Interviewer: The target is a YbbR-like domain-containing protein from a Vulcanimicrobiota bacterium, with this sequence: MQILRKNFALKILSVVLALGGWSYFRFANNPLITARFDQQLSVPITVIHLPVGYVAKYLDKEALVSIAAPKRGAPPLKPDDVKAVLDLGNRTVGVYNVPVELVAPNAVVQSLSPASVTLTVEKVEQRTFPLAVHYNETGNRAIVTSESNFSPTTVQVRGSSGDLSHVAAVLLNVLLPATPSKFDAMVHPIAVDASGAEVSNVQVSPNLIRMRARFVAGVVR

The starting binder is a nanobody, numbered sequentially along its chain: QVQLVESGGGLVQAGGSLRLSCAASGNISSIYAMGWYRQTPGSQRELVATIIYTSTNPAGNTNYVDSVKGRFTISGDNAKNTVYLQMSSLKPEDTAVYYCNLKELPGGSPDRDDYWGQGTQVTVSS

Designer: All structures and binding effects here are computed, not measured.

Interviewer: The first candidate is S55I/G108S. Ser55, in the binder's CDR2, hydrogen-bonds to the backbone of target Leu102, while Gly108 in CDR3 has no steady contact. Is the pair predicted to weaken or strengthen the association?

Designer: It does neither, so the starting design remains the baseline. Ile55 keeps the backbone-to-backbone bond and rests against target Leu102, Ala104, Ala107 and Val109. Ser108 makes no lasting contact, though binder Pro106 now meets target Lys83. The added packing may simply offset the loss of serine's other hydrogen bond.

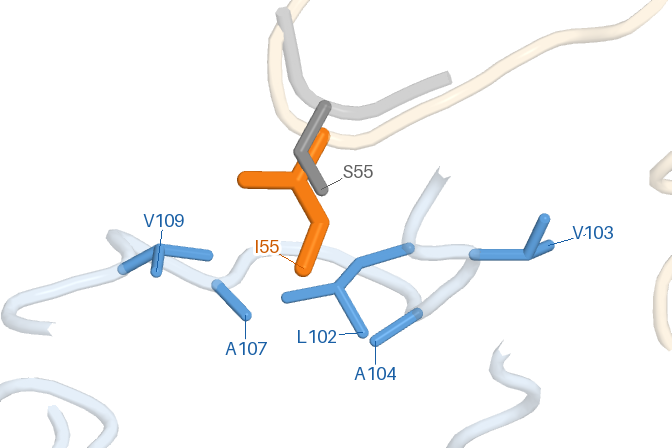
S55I beside target Leu102, Val103, Ala104, Ala107 and Val109, with the old side chain gray, the new one orange and the target's residues blue. In every panel, a dashed line is a polar contact in that particular model; the discussion ignores those that don't recur across predictions.

Interviewer: S109Y changes a CDR3 serine that has no regular contact with the target. Relative to the baseline, is the modelled binding tighter or looser?

Designer: Much looser, and the binder has no reliable placement. The contacts don't explain this. Perhaps the loop has no room for a bulky ring in its binding conformation.

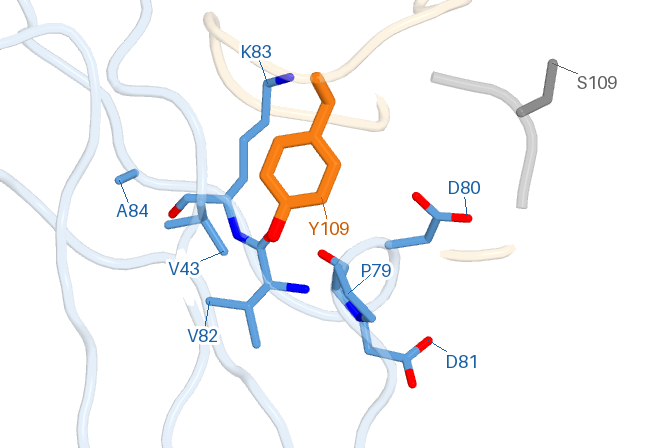
S109Y laid onto the baseline pose, with target Val43 and Pro79 through Ala84.

Interviewer: Gly107, also in CDR3, only grazes Asp80 in a helix of the target. How is G107N expected to change engagement?

Designer: It weakens predicted engagement sharply, leaving the pose uncertain. Glycine can adopt backbone angles that other residues find costly, and this loop may depend on that freedom.

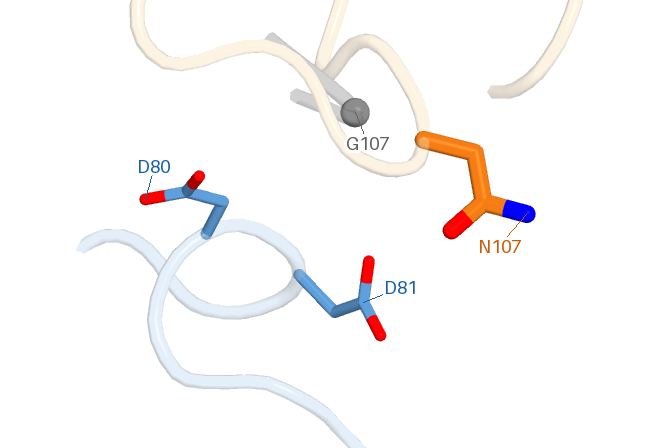
G107N near target Asp80 and Asp81.

Interviewer: S55R replaces the binder serine that bonds to target Leu102's backbone. Would you class its computed effect as affinity-enhancing, affinity-reducing or neutral?

Designer: Affinity-reducing, with no dependable pose. Size alone may not be the trouble, since the candidate with isoleucine held level. A long, charged side chain probably suits the nonpolar patch around target Leu102 and Val109 poorly.

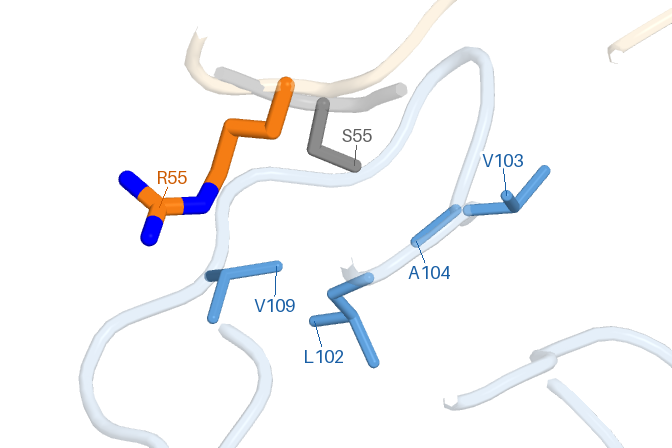
S55R with target Leu102, Val103, Ala104 and Val109.

Interviewer: G107S puts a smaller side chain than asparagine on the binder glycine beside target Asp80. In what direction, if any, does predicted binding move?

Designer: Steeply downward, and the binder's position is again unclear. Since even serine is costly, I infer that this spot needs either glycine's flexibility or its lack of a side chain.

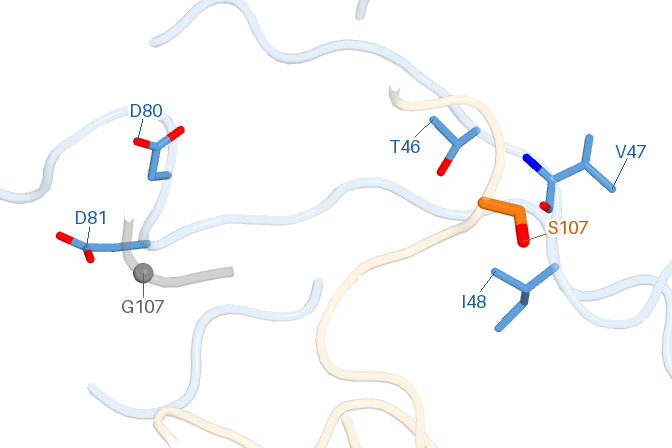
G107S superimposed on the baseline pose, with target Thr46, Val47, Ile48, Asp80 and Asp81.

Interviewer: Thr50 in CDR2 lies against His49, in a target loop. What is the computed verdict on T50L: tighter, looser or the same?

Designer: Far looser, without a trustworthy pose. Leucine is longer and lacks threonine's hydroxyl. It may crowd the histidine, which framework residue Leu47 of the binder also touches.

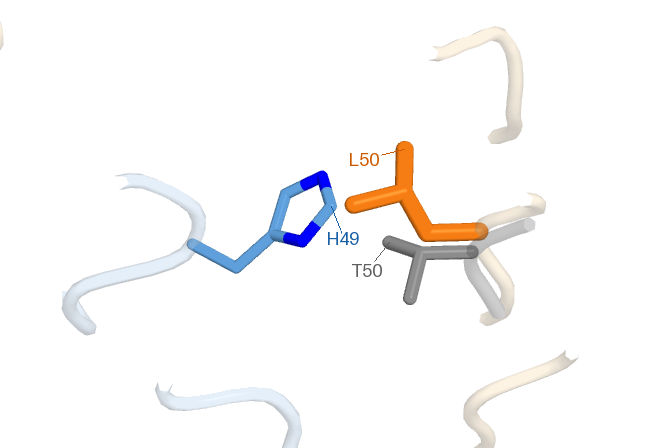
T50L laid onto the baseline pose beside target His49.

Interviewer: Tyr32 in CDR1 packs against Lys83 and Val103, both in target strands. Does Y32H weaken or strengthen the modelled association?

Designer: It weakens it greatly, and no clear binding arrangement emerges. Tyrosine's broad ring can cover both a valine and the hydrocarbon stem of a lysine. Histidine is smaller and more polar, so it probably covers that surface less well.

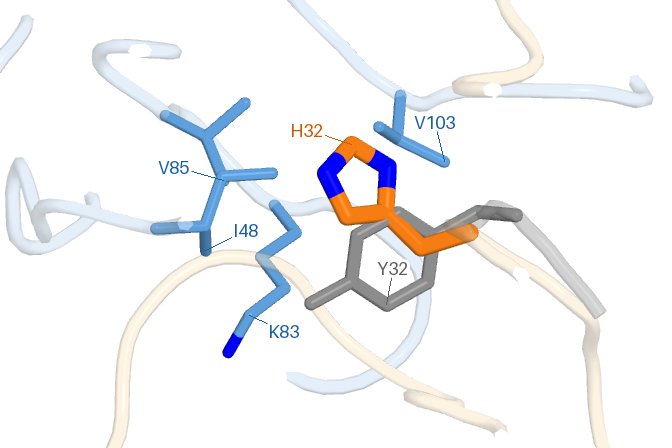
Y32H overlaid on the baseline pose, with target Ile48, Lys83, Val85 and Val103.

Interviewer: L105H/P106N alters neighbours in CDR3. Leu105 sits against target Asp81, Lys83, Val103 and Pro105, while the binder's Pro106 just brushes target Asp80. Is this predicted to be a tighter or a looser binder?

Designer: Looser, with the pose in doubt. Histidine may fill leucine's largely nonpolar seat poorly, and losing proline may relax the loop. The mutations come together, so I can't assign the loss to either.

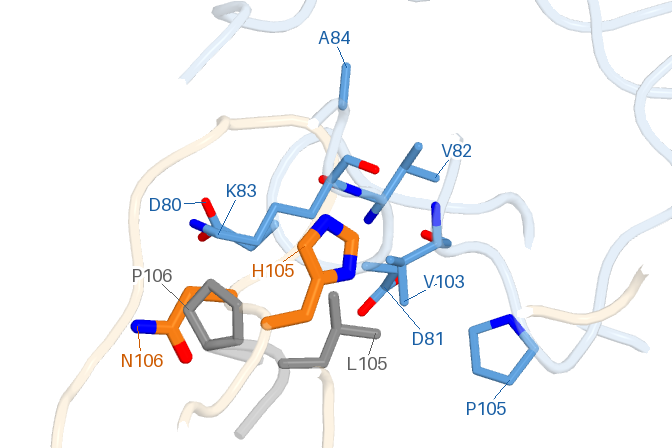
L105H/P106N placed on the baseline pose, with target Asp80 through Ala84, Val103 and Pro105.

Interviewer: L105E changes that same binder leucine alone, next to target Asp81, Lys83, Val103 and Pro105. How would engagement change in the prediction?

Designer: It weakens severely, and the binder finds no convincing position. Although target Lys83 offers an opposite charge, glutamate gives up hydrophobic packing and brings a negative charge near Asp80 and Asp81. Together with the histidine candidate, this suggests the position prefers a nonpolar side chain.

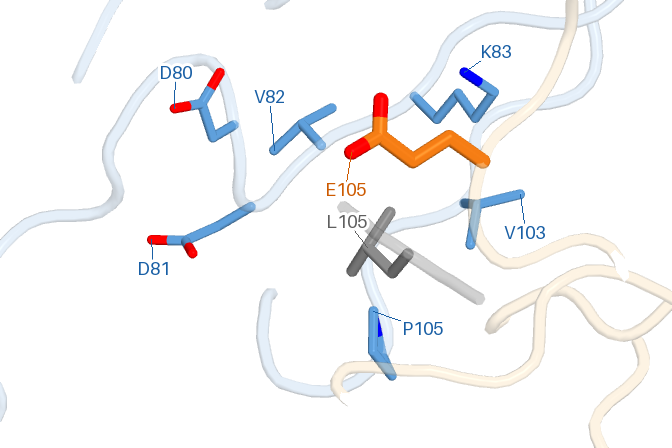
L105E laid onto the baseline pose, with target Asp80 through Lys83, Val103 and Pro105.

Interviewer: In A33S/S109A, Ala33 of CDR1 makes only faint contact with target His49, and Ser109 of CDR3 has no steady partner. Is the expected effect affinity-enhancing, affinity-reducing or neutral?

Designer: Affinity-enhancing, and this becomes the baseline. Ser33 still only skims His49, Ala109 has no steady partner either, and binder Leu105 loses its packing with target Val103. The contacts therefore don't explain the gain, and neither mutation can take the credit alone. Alanine at least keeps position 109 small, unlike tyrosine.

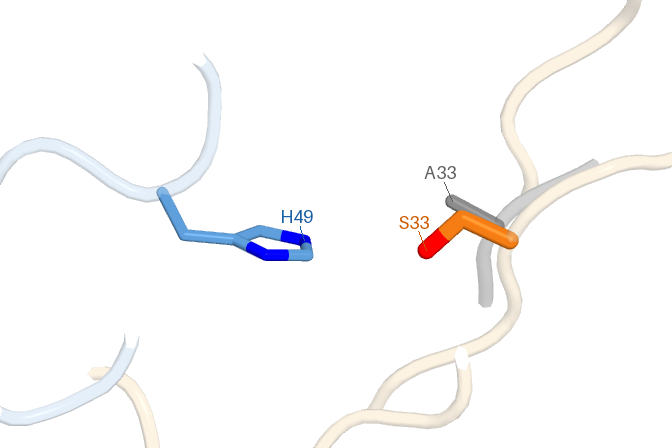
A33S beside target His49.

Interviewer: On that baseline comes Y32S/I52M. Binder Tyr32 rests on target Lys83 and Val103, and Ile52 in CDR2 now only lightly touches target Ile48, Val85 and Asp87. Which way, if any, does computed binding move?

Designer: Far downward, with no settled pose. Losing the tyrosine ring is a plausible cause, given the result with histidine, but methionine's own effect can't be separated out.

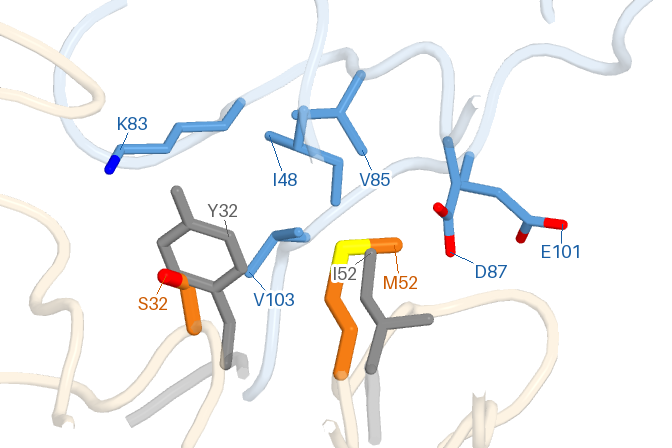
Y32S/I52M with target Ile48, Lys83, Val85, Asp87, Glu101 and Val103.

Interviewer: I52L keeps Tyr32 and changes only the binder isoleucine that grazes target Ile48, Val85 and Asp87. Is the predicted verdict tighter, looser or the same?

Designer: Tighter, and it joins the baseline. Leu52 packs against all of those residues and reaches target Glu101 too. Elsewhere, binder Ser55 gains a hydrogen bond to target Ala104's backbone, and binder Leu105 regains target Val103 while losing Asp81. Leucine has the same atoms as isoleucine but branches farther from the backbone, which probably fits the face of these strands better.

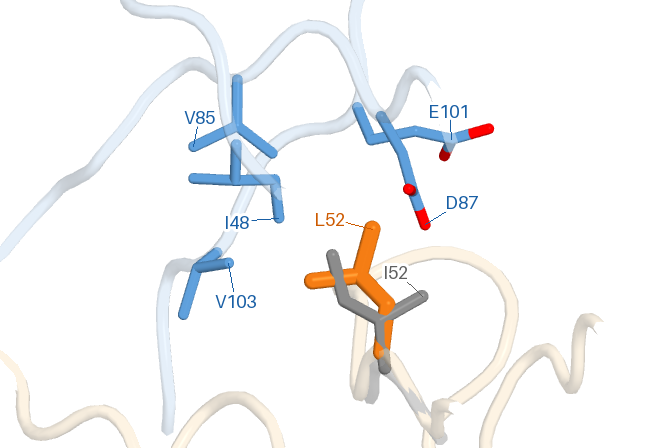
I52L with target Ile48, Val85, Asp87, Glu101 and Val103.

Interviewer: For S30Y/P106V, Ser30 in CDR1 has no consistent target contact, and Pro106 in CDR3 sits at the fringe of target Asp80. Does the pair weaken or strengthen the predicted association?

Designer: It strengthens it, and both mutations carry forward. Tyr30 lies against target Val103 and Pro105, whereas Val106 makes no steady contact. The ring covering more nonpolar surface is a likely explanation, though valine could contribute by reshaping the loop, and neither appears alone.

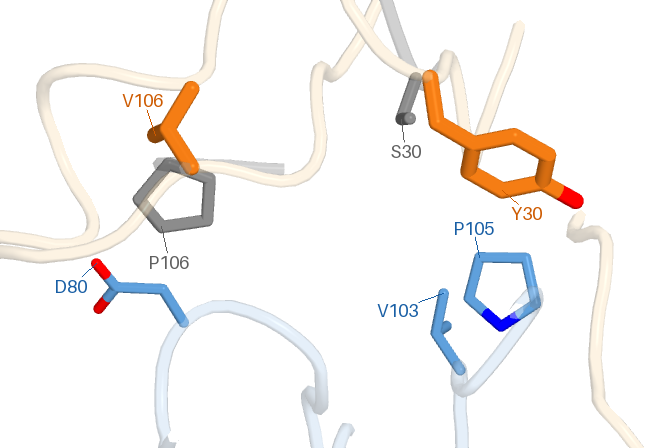
S30Y/P106V with target Asp80, Val103 and Pro105.

Interviewer: Binder Ser55 now hydrogen-bonds to the backbones of target Leu102 and Ala104. Relative to the baseline, is S55Y expected to bind more tightly or more loosely?

Designer: Neither. Predicted affinity is about the same, so serine stays. Tyr55 preserves the backbone-to-backbone bond with Leu102, packs against target Leu102, Val108 and Val109, and hydrogen-bonds to Val109's backbone. As with isoleucine, new contacts seem to replace serine's other bonds without a net gain.

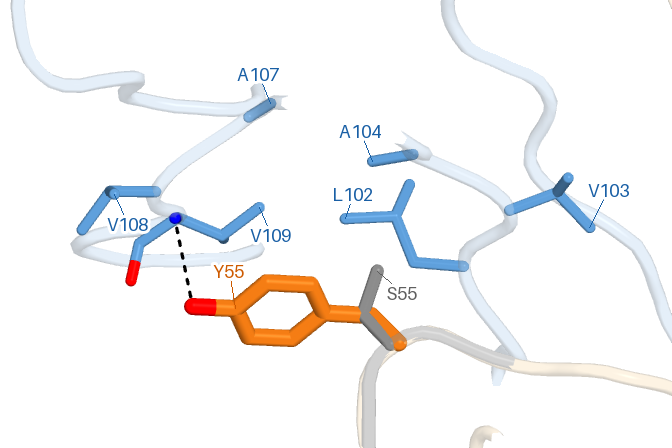
S55Y with target Leu102, Val103, Ala104, Ala107, Val108 and Val109.

Interviewer: Which design comes out best overall?

Designer: The one carrying S30Y/A33S/I52L/P106V/S109A. Its predicted binding is far better than the starting design's, and its interface is modelled with confidence. Its sequence is: QVQLVESGGGLVQAGGSLRLSCAASGNISYIYSMGWYRQTPGSQRELVATILYTSTNPAGNTNYVDSVKGRFTISGDNAKNTVYLQMSSLKPEDTAVYYCNLKELVGGAPDRDDYWGQGTQVTVSS

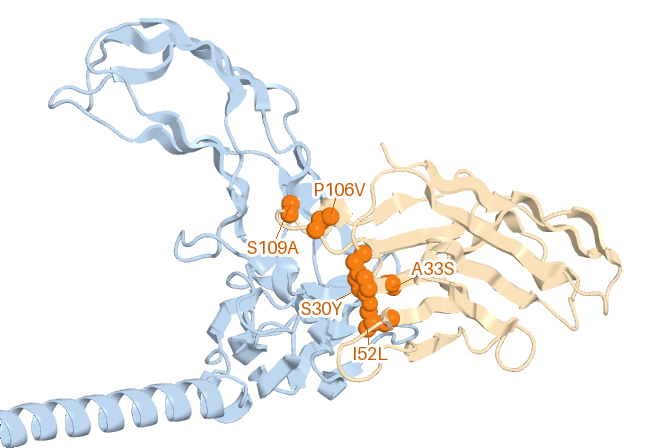
The whole final complex, with the target pale blue, the binder pale orange and the side chains that differ from the start as orange spheres.

Interviewer: What does this target want from a binder?

Designer: The predictions favor aromatic and aliphatic cover over its strands and adjoining loops. Binder Tyr32 lies on target Lys83 and Val103, Tyr30 on Val103 and Pro105, and Leu105 against Asp81, Lys83, Val103 and Pro105. At binder position 52, leucine suits the surface around target Ile48 and Val85 better than isoleucine.

Polar contacts accompany that packing. Binder Ser55 bonds to the backbone of target Leu102 and Ala104, and binder Asp113 forms a salt bridge with target Lys83. Target His49 meets binder Leu47 and Thr50, and in the final model hydrogen-bonds to Ser33. The binder's Gln44, Thr54 and Lys103 also touch target Val52, Glu101 and Ile48 respectively, though no candidate tests them.

The predictions also favor keeping binder Thr50 compact, glycine at 107 and a small residue at 109. They argue against smaller polar replacements for Tyr32, polar or acidic ones for Leu105, and arginine at 55, where uncharged bulk appears tolerated but brings no gain.